The nanobody covers a patch of bacterial ribosome-binding factor A where a helix runs into a loop and then a strand, presenting hydrophobic side chains, charged groups and exposed backbone.

Target sequence: MQGKRTERVASLLQMELGTLILELIKDPRLGFVTVMHVKITPDLKSAVVFISVMGDKKKKEETLKVLERAAGFLQHEVGLAIKMRYTPKLQFELDDSLDKDFEIGQVMRKIEEKDKPA

Starting nanobody: EVKLVESGGGLVQPGGSLRLSCAASGFTSSILIMGWYRQTPGKQRDLVADIRLDGITGYGDSVKGRFTISRDNTKNTVYLQMNSLKPEDTAVYYCAAASRGSNGLAYWGQGTQVTVSS

Structure prediction before any mutation:
Amino acid sequence: MQGKRTERVASLLQMELGTLILELIKDPRLGFVTVMHVKITPDLKSAVVFISVMGDKKKKEETLKVLERAAGFLQHEVGLAIKMRYTPKLQFELDDSLDKDFEIGQVMRKIEEKDKPA
Amino acid sequence: EVKLVESGGGLVQPGGSLRLSCAASGFTSSILIMGWYRQTPGKQRDLVADIRLDGITGYGDSVKGRFTISRDNTKNTVYLQMNSLKPEDTAVYYCAAASRGSNGLAYWGQGTQVTVSS
Repeated sequence: MQGKRTERVASLLQMELGTLILELIKDPRLGFVTVMHVKITPDLKSAVVFISVMGDKKKKEETLKVLERAAGFLQHEVGLAIKMRYTPKLQFELDDSLDKDFEIGQVMRKIEEKDKPA
Repeated sequence: EVKLVESGGGLVQPGGSLRLSCAASGFTSSILIMGWYRQTPGKQRDLVADIRLDGITGYGDSVKGRFTISRDNTKNTVYLQMNSLKPEDTAVYYCAAASRGSNGLAYWGQGTQVTVSS
């Protein structure tokens, strides 16, 4: 399986799932959920969807359980949205990169203020 | 260009109330979720509240029953009514929003200081 095809499918999944989760999963336990990236197997049968959930550990774990229960539904919906003949099975994992990027951005702003003489 | 402009922060006594506002502009598609997060030094951002386009709300455990989030979709503005404020609510409060076109990434405001002290 070509890496170029898997990259295209991963990008489409990332774009569509980020919207579909927020629009279709009607569960108040879902907070601010962001799809960070998607890794897909070369045979296109399985995909790991890395998500960022802002909140405490309990909120992150609750959100992951909601998404895992909805994985089949989301697989079906994303397959319709991107018009794939065979849509990968979805597995969700947490990725806290947005929390770390926010912290890094705050540090960089402070450094820039110190390094900007008048 | 996308902008989030927060207002309504300040100094208040314990038991008091504040109302935060955040006006979003520059989005070319519907804002799927808006919310408020807060951060104290040395800690990760915690979810305070979020609200989706269809009105589904979520709250952090420490603010349930005291804070109320609402949004005006015609003005792309989110509000946070904070009642029964406690010293532990002292933090920088950040507005966040994500749209269909943001690929799951949130845009953030600059933050507004809320200080609760006797």

Every structure and binding outcome here comes from computation, with no experimental measurement. Numbering is sequential along each chain and follows no antibody scheme. Each variant carries nanobody mutations and is compared with the parent sequence, the best design up to that point.

## I33V

What does I33V in CDR1 do? Predicted affinity is lower, and the parent sequence stays. The binder's Ile33 rests against target Leu22, Gly31 and Phe32, whereas the variant cannot be placed reliably. Valine is one carbon smaller and probably underfills this hydrophobic patch.

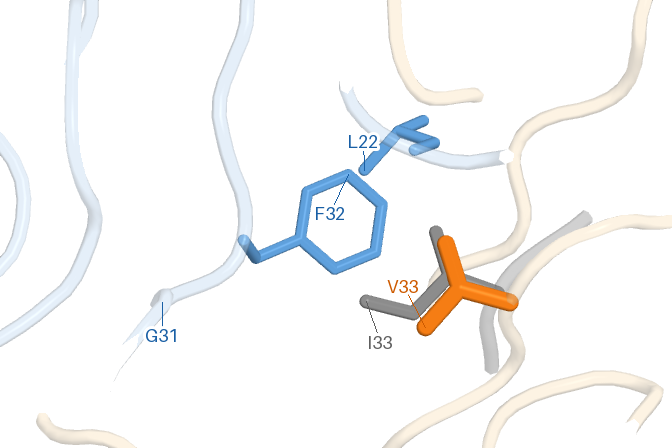
I33V beside target Leu22, Gly31 and Phe32, with the old side chain gray, the new one orange and target residues blue. Throughout, dashed lines are the polar contacts of just the one model drawn; a bond that most other predictions lack is treated as absent in the text.

## I56T+N103A

How does I56T+N103A, spanning CDR2 and CDR3, fare? Its predicted affinity is higher, and both mutations are kept. Binder Ile56 lies against target Lys26 and Pro28, while Thr56 only grazes that lysine. Binder Asn103 hardly reaches target Met15, but Ala103 nestles against Gln14, Met15 and Val35, forming a backbone-to-backbone hydrogen bond with the last.

The binder also gains a Gly101 backbone hydrogen bond to target Thr19 and a Leu105 contact with target Leu98. Closer seating of CDR3 may explain the gain, though neither mutation is tested alone.

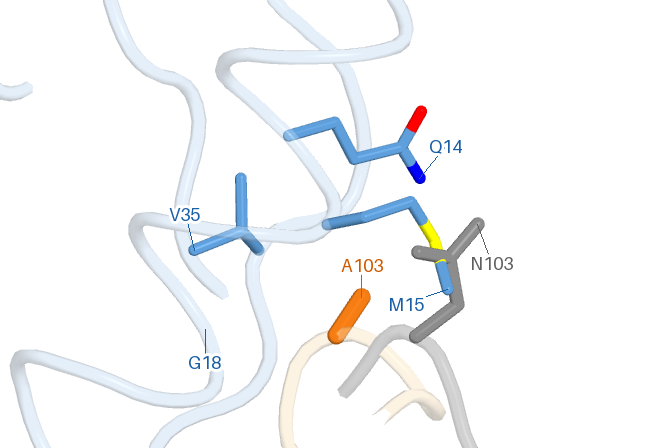
N103A with target Gln14, Met15, Gly18 and Val35.

## I33T

What happens with I33T? Predicted affinity is far lower, so the binder keeps Ile33. Its packing against target Leu22, Gly31 and Phe32 gives way to an uncertain pose. Threonine is both smaller and more polar, which likely suits this greasy surface poorly.

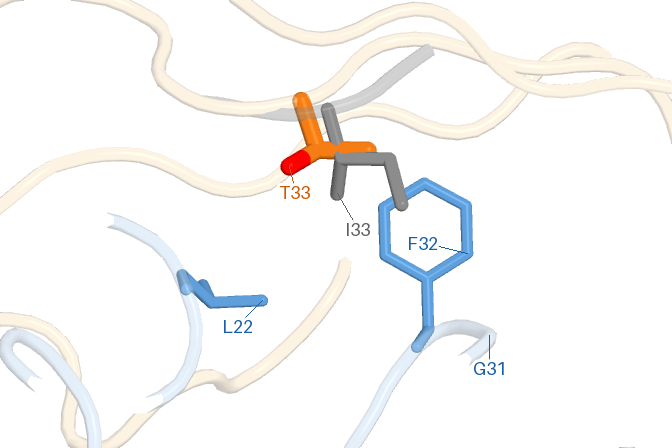
I33T with target Leu22, Gly31 and Phe32.

## A98S+A103M

How does CDR3 respond to A98S+A103M? The pair has much lower predicted affinity and is dropped. In the parent sequence, Ala98 touches target Phe32 and Ala103 fits against target Gln14, Met15 and Val35; the variant yields no dependable complex. A hydroxyl beside the aromatic ring, methionine's bulk, or both could be responsible.

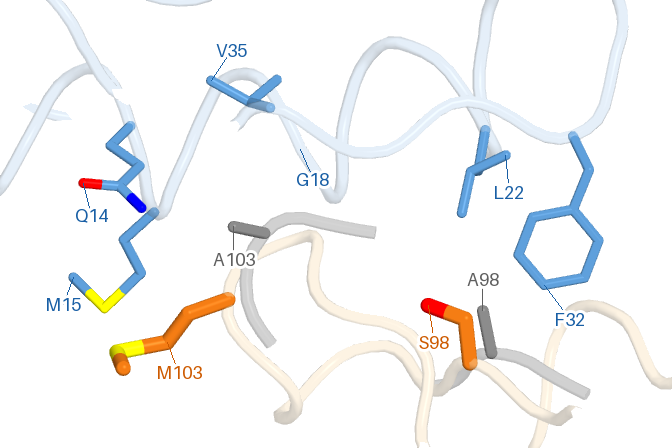
A98S+A103M near target Gln14, Met15, Phe32 and Val35.

## T57I

What follows from T57I in CDR2? Predicted affinity is higher, making this the parent sequence. Threonine and the more hydrophobic isoleucine both merely brush target Pro28, so the contacts do not explain the gain.

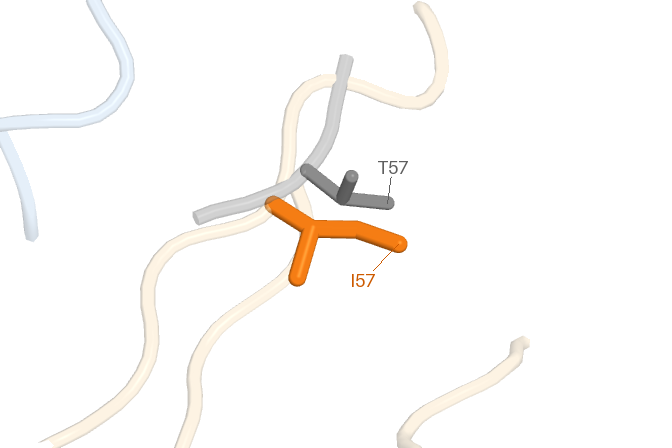
T57I, with no target residue near enough to draw.

## D54G

What is the effect of D54G in CDR2? It gives lower predicted affinity and is set aside. Binder Asp54 lies against target Lys26 and forms a salt bridge with it, while glycine makes no lasting contact. Losing that charge pairing is a plausible cause.

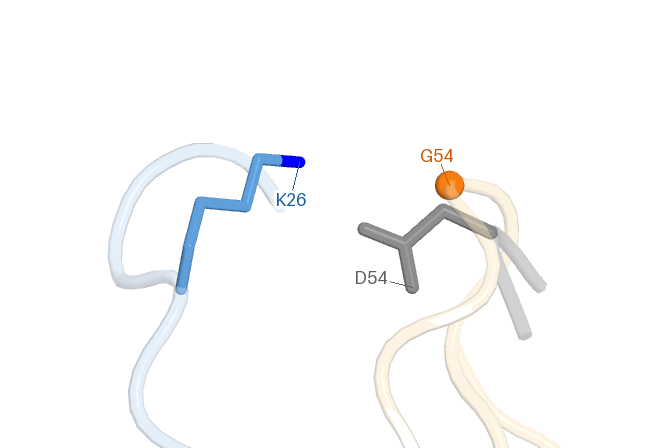
D54G beside target Lys26.

## D54N+G101T

Where does D54N+G101T lead? To far lower predicted affinity, so neither mutation is kept. The binder's neutral Asn54 trades the salt bridge with target Lys26 for a hydrogen bond to the backbone of target Glu23. Binder Thr101 loses glycine's bond to target Thr19, although neighboring Arg100 picks one up.

Binder Ala103 also loses target Gln14 and its bond to Val35, and binder Ile33 loses target Gly31. The disturbance is widespread and cannot be assigned to either mutation.

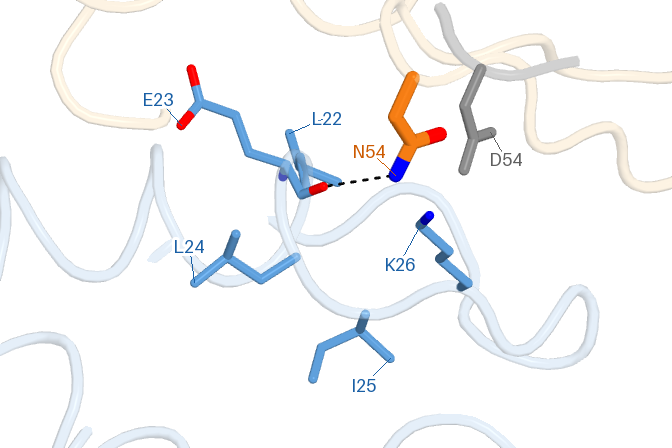
D54N along target Leu22 through Lys26.

## R52L+G101I

What about R52L+G101I? Predicted affinity is much lower, and the parent sequence stands. Binder Arg52, in CDR2, hydrogen-bonds to the backbone of target Ile25, and binder Gly101 bonds to target Thr19. The variant has no trustworthy pose. Leucine's side chain cannot donate a hydrogen bond, and isoleucine may restrict the shape of CDR3; either could matter.

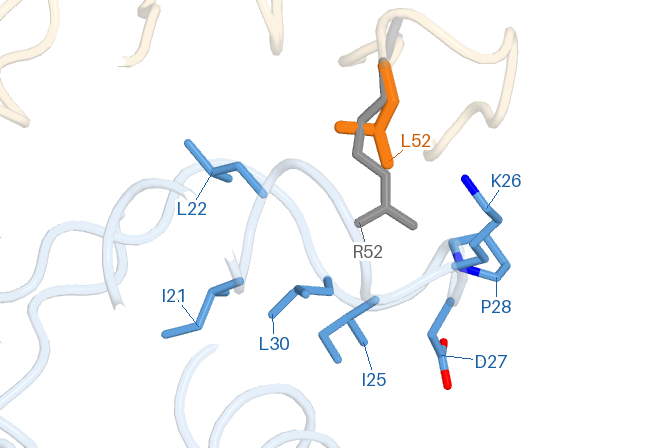
R52L laid onto the earlier pose, near target Ile25, Asp27 and Leu30.

## R52I+I57W

How does R52I+I57W compare? With far lower predicted affinity, it is discarded. No convincing complex emerges. The binder gives up the side chain that bonds to target Ile25 and adds a large ring near target Pro28, and the two effects cannot be separated.

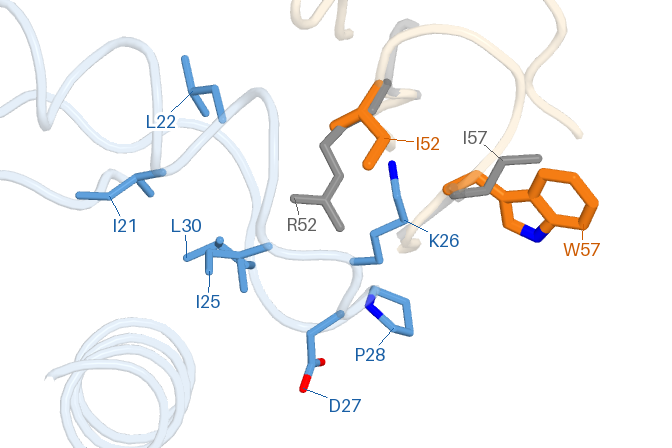
R52I+I57W laid onto the earlier pose, near target Ile25, Pro28 and Leu30.

## G35L

What comes of G35L in CDR1? Predicted affinity is far lower, and glycine stays. Binder Gly35 scarcely meets target Phe32, while leucine presses against it. However, the pose shifts: binder Tyr37 and Ala96 lose that ring, and binder Ile33 loses target Gly31. Despite a new bond from binder Arg52 to the backbone of target Leu22, the added bulk seems to displace more useful packing than it supplies.

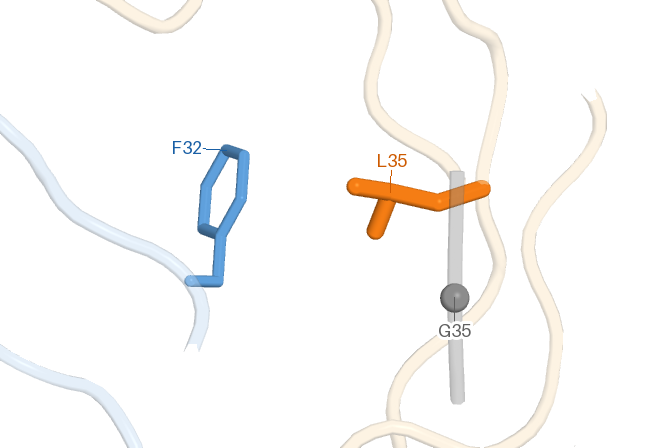
G35L beside target Phe32.

## R52L+A103F

What does R52L+A103F bring? Much lower predicted affinity, leaving the parent sequence in place. Binder Arg52 and Ala103 bond to the target backbone at Ile25 and Val35 respectively, and with both replaced the pose is unresolved. A missing donor and crowding by the new ring are both possible causes.

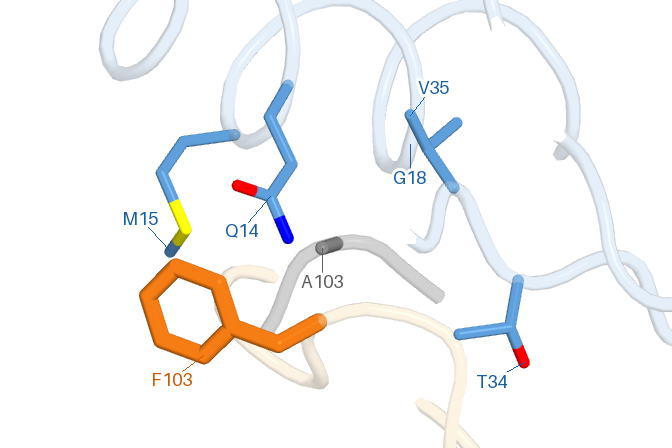
A103F, with the variant laid onto the earlier pose, near target Gln14, Met15 and Val35.

## A103F

How does A103F do alone? Predicted affinity is far lower here too, so alanine remains. Binder Phe103 still touches target Met15 but lacks alanine's contact with Gln14 and backbone bond to Val35. Binder Gly101 also loses its bond to target Thr19. The ring probably props CDR3 away from the surface.

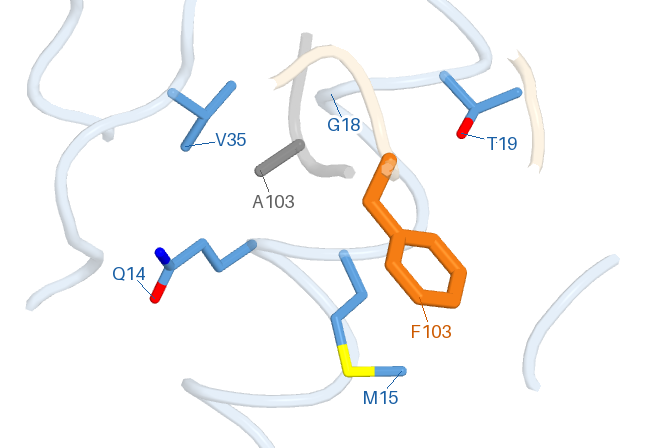
A103F with target Gln14, Met15, Thr19 and Val35.

## R52K

What changes with R52K? Predicted affinity is higher, and lysine joins the parent sequence. Binder Arg52 bonds to the backbone of target Ile25, Asp27 and Leu30 in the starting design, but by this stage only to Ile25. Lys52 reaches them all and also leans on target Leu30. Its compact charged tip may fit the loop's carbonyl oxygens better than arginine's broad one.

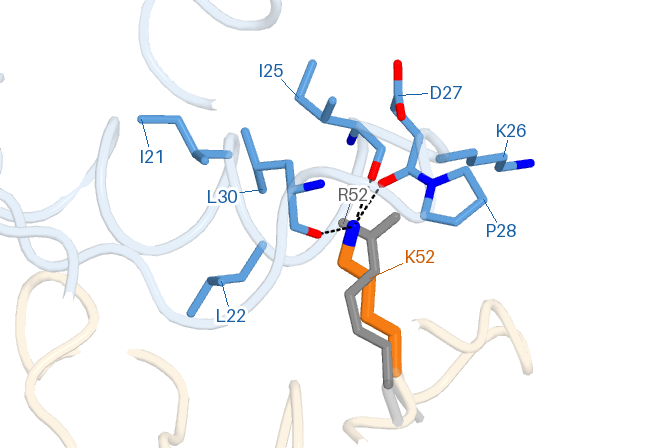
R52K with target Ile25, Asp27 and Leu30.

## K52Q

How does K52Q turn out? Its predicted affinity is lower, so lysine is retained. Of lysine's bonds to the target loop, glutamine keeps only the one to Asp27. New contacts elsewhere, including a bond from binder Tyr37 to the backbone of target Met54, apparently fail to compensate. A neutral amide likely holds this loop less well than a charged donor.

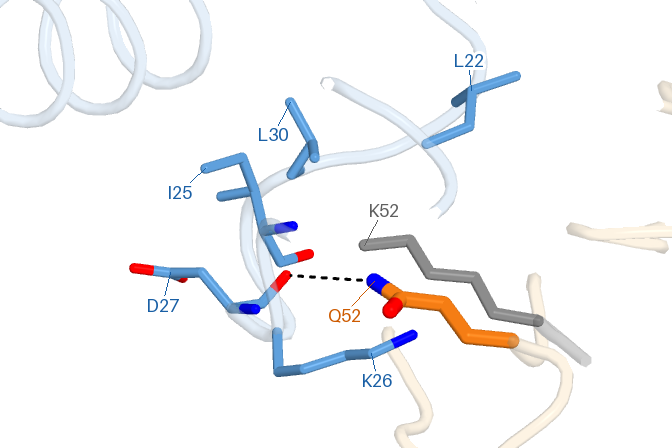
K52Q with target Ile25, Asp27 and Leu30.

## L105F

What results from L105F in CDR3? Predicted affinity is much lower, and the mutation is dropped. Either side chain touches target Thr34, but with phenylalanine, binder Ala103 loses target Gln14 and its bond to Val35. The bond to target Thr19 also passes from binder Gly101 to Arg100. The larger ring appears to unseat its neighbors.

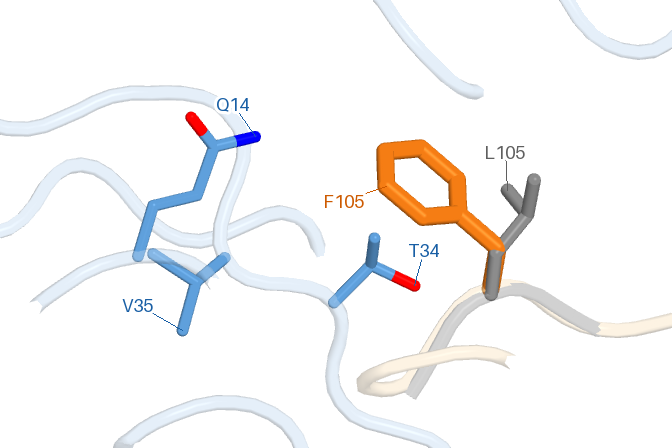
L105F, with the old binder laid onto the new pose, near target Gln14, Thr34 and Val35.

## K52L

What does K52L do? It leaves predicted affinity far lower, and the binder keeps Lys52. Leucine cannot reproduce lysine's hydrogen bonds to target Ile25, Asp27 and Leu30, and no reliable pose is found. This suggests that the loop needs a polar partner.

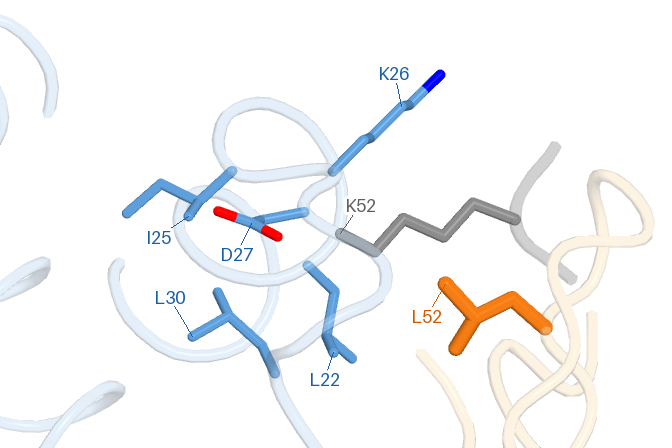
K52L with target Ile25, Asp27 and Leu30.

## The resulting design

The best design carries R52K+I56T+T57I+N103A. Its predicted affinity is far higher than the starting nanobody's, and its interface is modelled with confidence.

Final sequence: EVKLVESGGGLVQPGGSLRLSCAASGFTSSILIMGWYRQTPGKQRDLVADIKLDGTIGYGDSVKGRFTISRDNTKNTVYLQMNSLKPEDTAVYYCAAASRGSAGLAYWGQGTQVTVSS

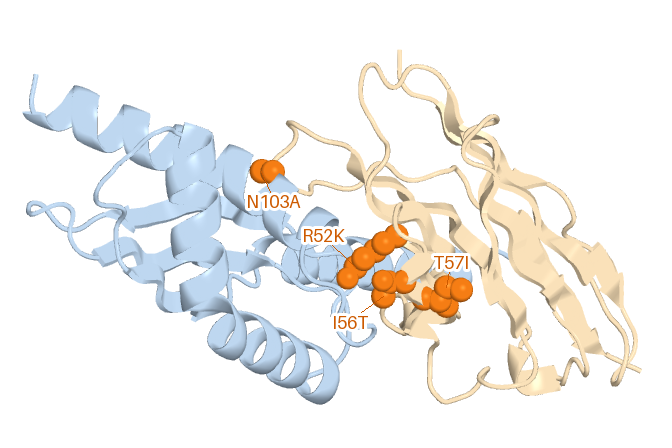
The final complex, with the target pale blue, the binder pale orange and side chains that differ from the start as orange spheres.

## What this target wants

The predictions favor a close hydrophobic fit around target Phe32, supplied by binder Ile33, Tyr37, Ala96, Ala98 and Ala106, with Gly35 leaving room. Binder Tyr37, Arg45 and Trp108 cover target Met54, though no variant tests them.

In CDR2, they favor a positive hydrogen-bond donor at 52, preferably lysine, and aspartate at 54 beside target Lys26. Isoleucine is preferred to threonine at binder position 57 for unclear reasons. In CDR3, small Gly101 and Ala103 appear to let the binder's backbone reach target Thr19 and Val35.

The binder changes to avoid, on these predictions, are a smaller or polar residue at 33, an uncharged one at 52, loss of aspartate at 54, and added bulk at 35, 103 or 105, where a larger side chain can touch the target yet cost its neighbors their contacts.